User: The target is the dihydrolipoyllysine-residue acetyltransferase component of the acetoin cleaving system, from Pseudomonadota.

Target sequence: MSGITPIVMPKWGLSMSEGTVVAWLVDVGDEIEVGTPILDVETDKIANAVEAPDPGVLRRKVASDGELLPVKALLGVMGGSDVSDADIDATSRPT

Starting nanobody, numbered sequentially: QVQLQESGGGLVQAGGSLRLSCTASGRTFSIARIGWFRQAPGKEREFVATVKWHVNRTDYADSVKGRFTISRDNAKNTVYLQMNSLKPEDTAVYYCAASEDVGRIEVGAFAYWGQGTQVTVSS

Here is the predicted structure of the unmutated complex.
């Protein structure tokens, strides 16, 4: 449970280039299992939830509600509760 | 578009127990928090208990802590309120409510409501 898992905007269709973050479904500090819906996203075609790819704790919300973001944009960071804030913040920094 | 339907209300003697159920339908993955509110005659609707829908984190009003337990069964899209050690003061219409805002528990944060189910506790 010590790894860091970045959460990125998925590509749900061949023509999808971006999505709108509707709402986070979990809070920072929540313990999350694989497959848990964590973030509601809408495109011009569909609405769907981003699901957790790994177990862990939500450590940062990077995307804000209402924000339009491209595919692969960083949305948030999950990791074990024992991972330092410095390591989490390094993953959260745009490059 | 979430629809909620309560069941399980009724008449019970003080000290008794009752279990309420609320079944959600529609776009249920968008629910972030679901719970129970109650309204006694002549009073404002008040918070009783909530649970985060996708992670099992609960909150209770002080007046019901230790007596009421909220639980969820996401496979059945159902939340339960187990009410033990009931008092006449618990008499109210109980409403199931759902919110897409995971961080707030006040009545104004809840956009979806059931029709209500009457709970009457006689002395």
């Amino acid at each position: 449970m010590s790894g860091i898992t970045p959460i990125v905007m998925p590509k749900w269709g061949l023509s999808m280039s971006e999505g709108t973050v509707v709402a986070w479904l979990v809070d920072v500090g929540d313990e999350i299992e694989v497959g848990t819906p964590i973030l509601d996203v809408e495109t011009d075609k569909i609405a769907n939830a981003v699901e957790a790819p790994d177990p862990g704790v939500l450590r940062r919300k990077v995307a804000s509600d209402g924000e339009l973001l491209p595919v692969k944009a960083l949305l948030g960071v999950m990791g074990g509760s024992d991972v330092s804030d410095a390591d989490i913040d390094a993953t959260s920094r745009p490059t | 578009q979430v629809q909620l339907q309560e069941s399980g209300g009724g008449l019970v003697q003080a000290g008794g127990s009752l279990r309420l159920s609320c079944t959600a339908s529609g776009r249920t993955f968008s629910i972030a928090r679901i719970g129970w509110f109650r309204q006694a005659p002549g009073k404002e609707r008040e918070f009783v208990a909530t649970v985060k829908w996708h992670v099992n984190r609960t909150d209770y009003a002080d007046s019901v802590k230790g007596r009421f337990t909220i639980s969820r069964d996401n496979a059945k899209n159902t939340v339960y309120l187990q009410m033990n050690s009931l008092k006449p003061e618990d008499t109210a219409v109980y409403y199931c409510a759902a919110s897409e805002d995971v961080g707030r528990i006040e009545v104004g944060a809840f956009a979806y409501w059931g029709q209500g189910t009457q709970v009457t506790v006689s002395s």

Expert: All structures and binding changes here are computed predictions, not measurements.

User: Does A32S make this nanobody a better predicted binder?

Expert: No, a worse one. In CDR1, A32 rests against target L25, whereas the serine mutant cannot be placed reliably. A hydroxyl probably suits that greasy contact poorly.

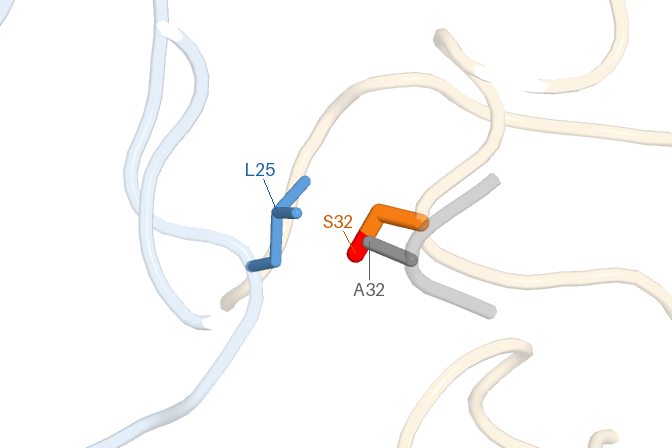
A32S beside target L25, with the old side chain gray, the new one orange and the target blue. The close-ups each come from a single predicted structure, whose polar contacts are dashed; the discussion ignores those that don't recur across predictions.

User: Judge the R57Y mutant: does predicted binding drop?

Expert: No, it climbs. CDR2's R57 forms a salt bridge with target D30. Tyrosine instead lies against D30 and hydrogen-bonds to the target's E31 backbone, apparently a good trade, although binder F29 loses target A49. This becomes the working design.

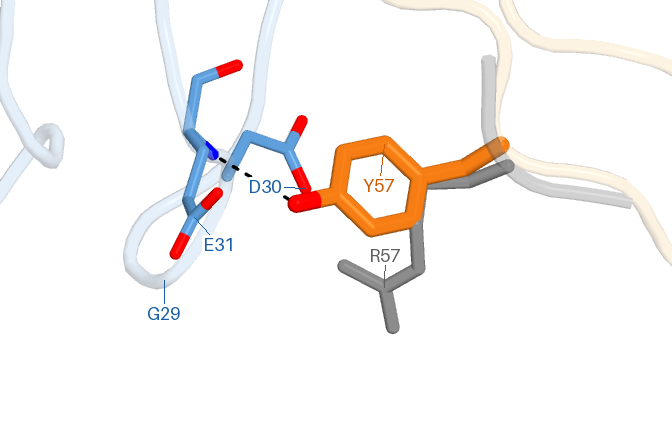
R57Y with target G29, D30 and E31.

User: Categorise F29I: is it expected to enhance affinity, reduce it or be neutral?

Expert: Strongly affinity-enhancing in the model, so it is kept. CDR1's F29 touches target A47 and N48, while isoleucine meets P37 and A49, perhaps fitting those small nonpolar residues more snugly. Binder R27 also gains target A47 and loses a salt bridge to E42.

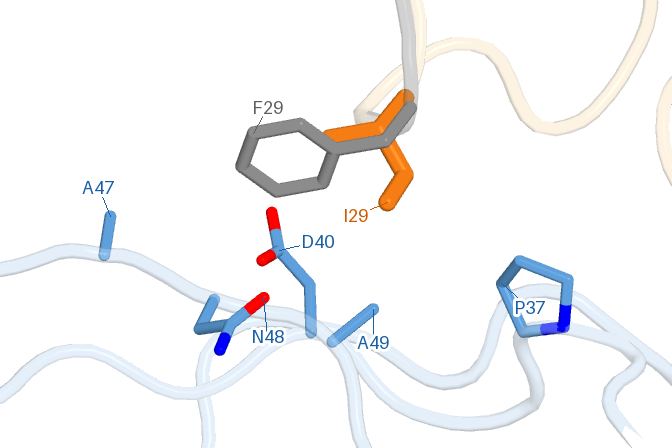
F29I with target P37, D40, A47, N48 and A49.

User: Should I prioritize I31M when choosing binders to make?

Expert: No particular reason; predicted binding is about unchanged, and it is not kept. Either side chain at this CDR1 position only grazes target L25.

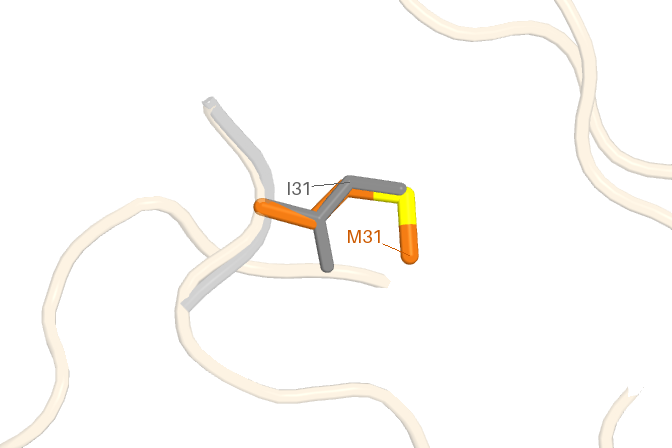
I31M, with no target residue close enough to draw.

User: True or false: I31M with E100R would boost predicted affinity.

Expert: True, it goes up, and both join the working design. M31 still skims target L25. In CDR3, E100 brushes target A23 and W24, and arginine adds only a faint touch of V22, so contacts explain little. Since I31M alone is neutral, E100R probably matters more, perhaps because positive charge suits this acidic target.

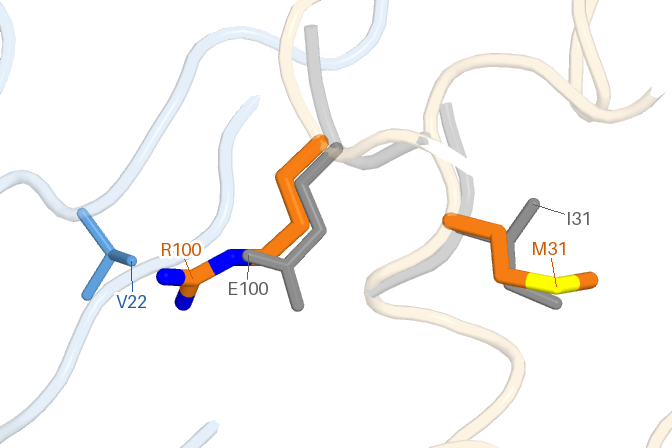
E100R and I31M, with target V22.

User: Is K52N with V55S predicted to be deleterious to binding?

Expert: Yes, severely. In the working design's CDR2, K52 forms a salt bridge with target D30, and V55 sits against target V26 and D30. The mutant has no dependable bound arrangement. Losing the charge, the nonpolar contact or both could be responsible.

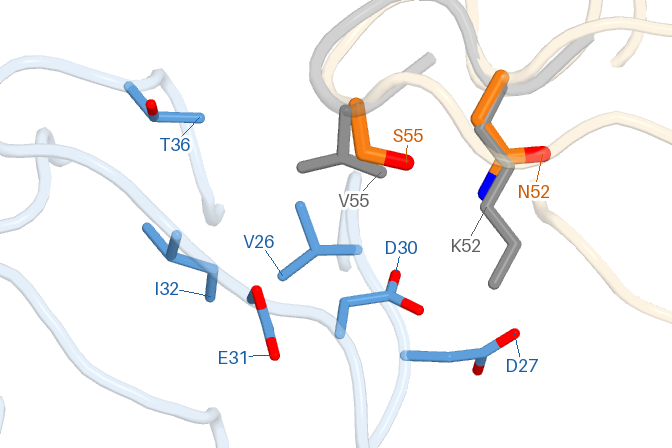
K52N and V55S laid onto the earlier design's pose, with target V26, D27, D30, E31, I32 and T36.

User: Does R27E make a better binder in the model?

Expert: No, a far worse one. CDR1's R27 pairs with target D40 and leans on A47. Glutamate keeps no lasting contact, probably because D40 repels it.

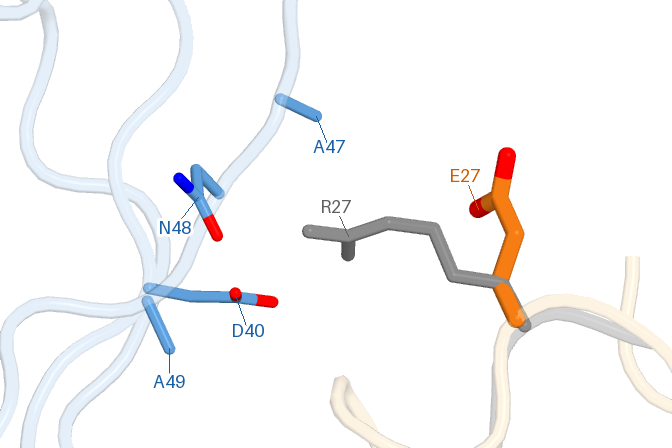
R27E with target D40, A47, N48 and A49.

User: Judge V55I with V102L: does computed binding drop?

Expert: Yes, sharply. I55 keeps target D30 but loses V26, and binder K52 no longer nestles against D30. In CDR3, L102 touches target L25, V26 and D27, just as valine does. The lost contacts hint at crowding in CDR2, but neither mutation is tested alone.

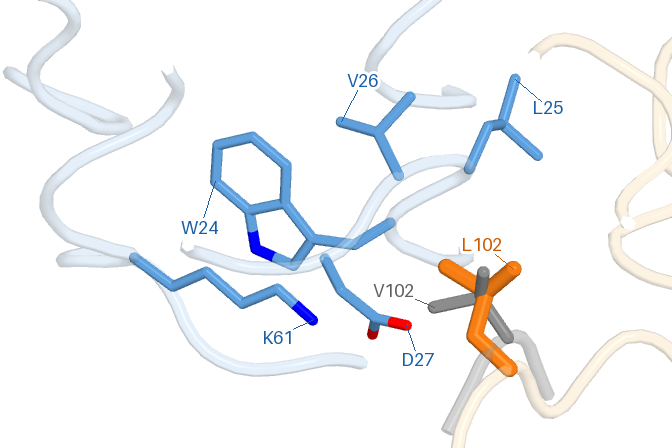
V102L with target W24, L25, V26, D27 and K61.

User: Categorise V102I by its predicted effect on affinity.

Expert: Affinity-neutral, so the working design keeps valine. Isoleucine covers the same target stretch, L25 to D27, and its extra carbon seems tolerated without adding much.

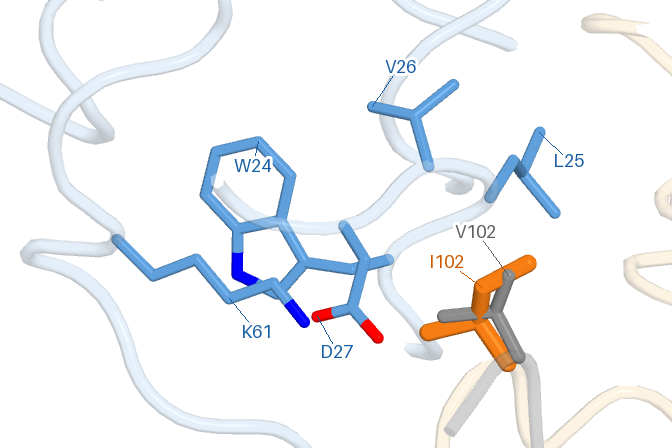
V102I with target W24, L25, V26, D27 and K61.

User: Should I prioritize H54R with V102I?

Expert: No, deprioritize it; predicted binding falls steeply. CDR2's H54 lies against target L25 and P37, and V102 against L25 to D27, but the mutant's placement is uncertain. With V102I neutral alone, suspicion falls on arginine, a long, charged replacement for a compact ring at a nonpolar patch.

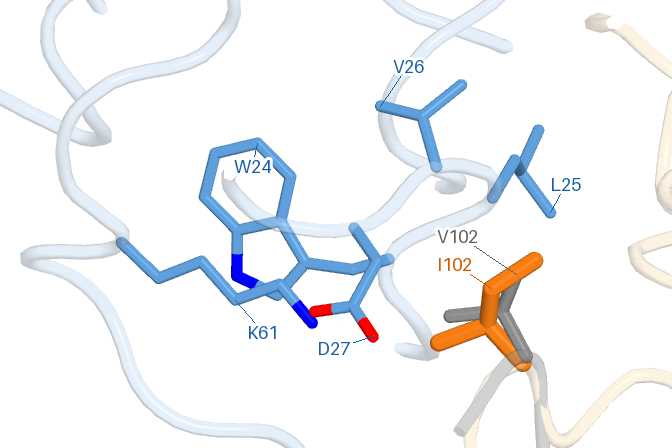
V102I with target W24, L25, V26, D27 and K61.

User: True or false: I29L with A32D would raise computed affinity.

Expert: False; it goes far down. The model finds no convincing complex to replace the one where I29 meets target P37 and A49, and A32 meets L25. Aspartate beside leucine would echo the trouble with serine, though the changed branching at binder position 29 may also hurt.

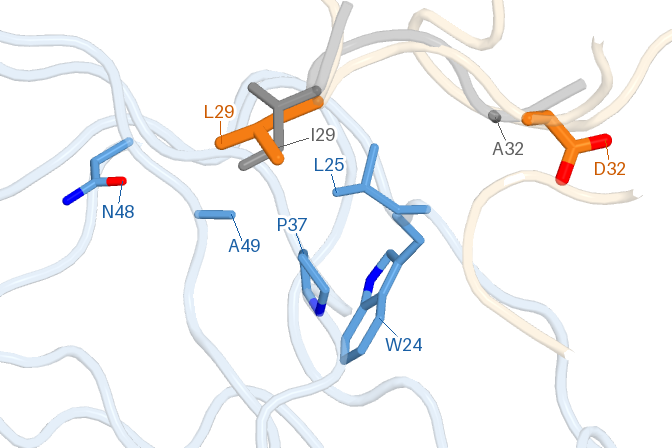
I29L and A32D with target W24, L25, P37, N48 and A49.

User: Is A32F deleterious to predicted binding?

Expert: Yes, highly. Phenylalanine keeps alanine's contact with target L25 and adds V26, but binder R27 loses target A47, and binder K52 sits less closely against target D30. The ring may wedge the partners apart, suggesting this position needs to be small as well as nonpolar.

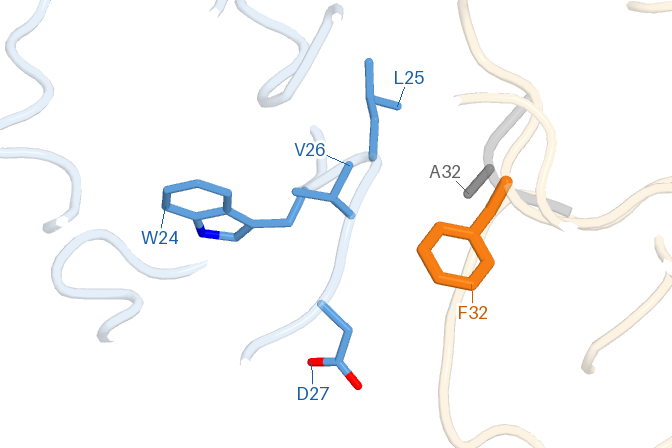
A32F with target W24, L25, V26 and D27.

User: Does Y57K make a better predicted binder?

Expert: No, it's about the same, and tyrosine stays. In the model of this working design, Y57 holds no consistent target contact, so its earlier hydrogen bond looks unreliable. Lysine only brushes target D30, so little seems lost or gained.

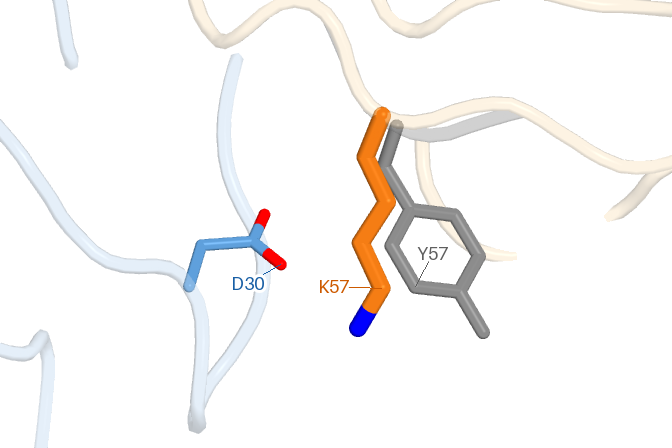
Y57K with target D30.

User: Judge V55Y: does modelled binding drop?

Expert: Yes, it plunges. Valine fits against target V26 and D30, while the tyrosine mutant has no trustworthy docking position. The ring is probably too large for the space.

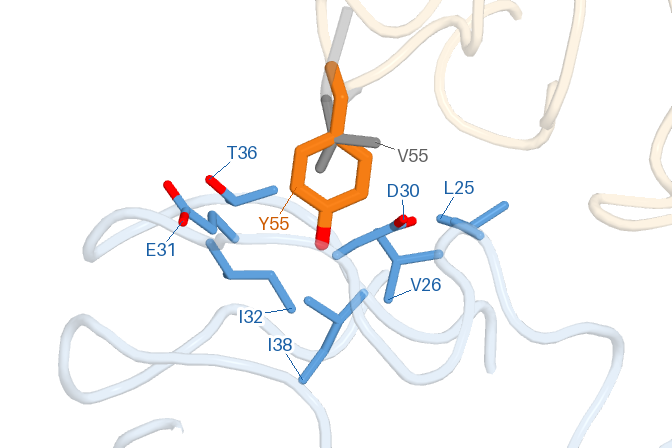
V55Y laid onto the earlier design's pose, with target L25, V26, D30, E31, I32, T36 and I38.

User: Categorise H54Y with V102K by expected affinity.

Expert: Strongly affinity-reducing, as predicted for a complex whose geometry is left uncertain. The original H54 and V102 both touch target L25, and also reach P37 and V26 to D27, respectively. A bigger ring or a charge could each disturb this largely nonpolar surface, and their effects cannot be separated.

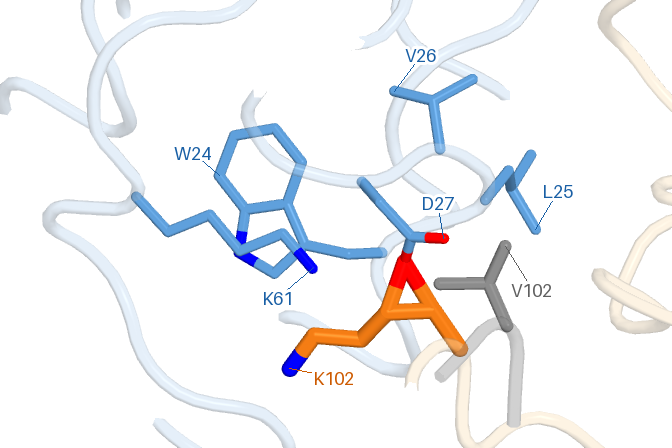
V102K with target W24, L25, V26, D27 and K61.

User: Should I prioritize N56G with V102I?

Expert: Yes, prioritize it; predicted binding rises, and both enter the working design. I102 retains target L25, V26 and D27, while neither asparagine nor glycine at CDR2 position 56 makes a stable contact. Contacts therefore don't explain the gain. As V102I alone is neutral, glycine may help by easing the loop's turn.

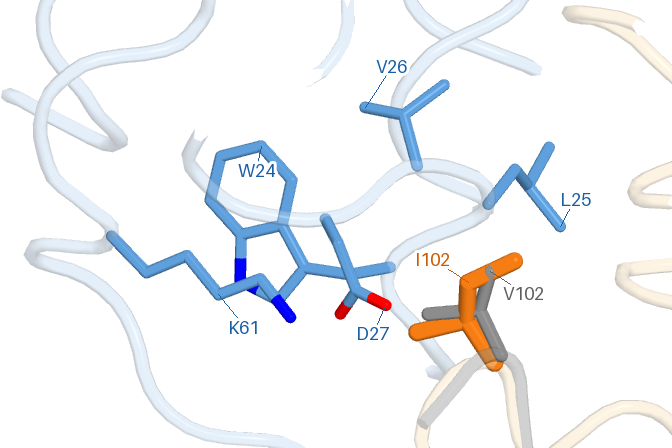
V102I with target W24, L25, V26, D27 and K61.

User: True or false: S30T with Y57I would boost predicted affinity.

Expert: False; it goes down a long way. Serine and threonine at CDR1 position 30 both graze target L25 and D40. In this working design, Y57 again hydrogen-bonds to the target's E31 backbone. Isoleucine keeps the D30 contact but lacks that bond, and binder V55 loses target V26. These losses may matter, but Y57K is neutral in the earlier design, and S30T could contribute.

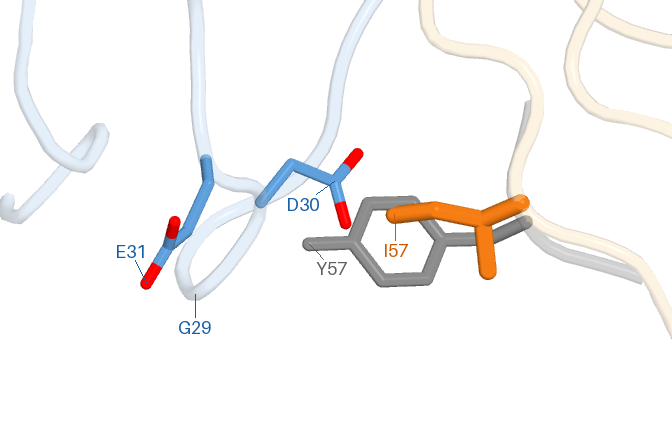
Y57I with target G29, D30 and E31.

User: Which design comes out best?

Expert: The one carrying F29I, I31M, N56G, R57Y, E100R and V102I. It has a confidently modelled interface and is predicted to bind far better than the start.

Its sequence: QVQLQESGGGLVQAGGSLRLSCTASGRTISMARIGWFRQAPGKEREFVATVKWHVGYTDYADSVKGRFTISRDNAKNTVYLQMNSLKPEDTAVYYCAASRDIGRIEVGAFAYWGQGTQVTVSS

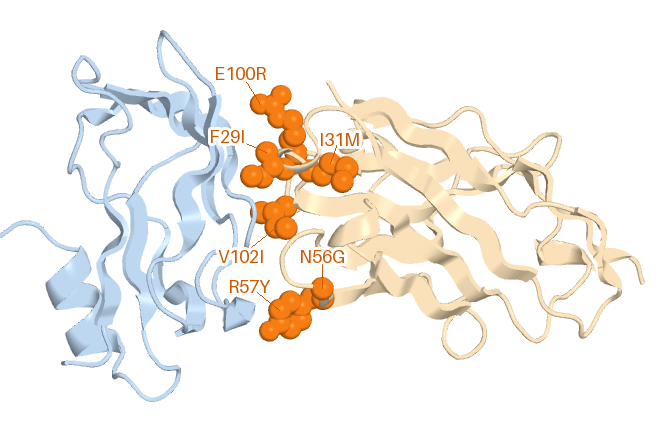
The whole final complex, with the target pale blue, the binder pale orange and side chains that differ from the start as orange spheres.

User: What does this target want from a binder?

Expert: The predictions favor compact side chains over its nonpolar patch: binder A32 against target L25, H54 against L25 and P37, V55 against V26, valine or isoleucine at 102 along L25 to D27, and I29 against P37 and A49.

They also favor positive charges facing the target's acids, with binder R27 at D40 and K52 at D30, though K52 is never changed alone. Binder position 57 does better with tyrosine than arginine and tolerates lysine. G56 and R100 accompany gains without clear contact explanations.

The changes to avoid, by these predictions, are an acid at binder position 27, polarity or bulk at 32, and a large ring at 55. Replacing H54 also looks risky, although that evidence comes only from double mutants.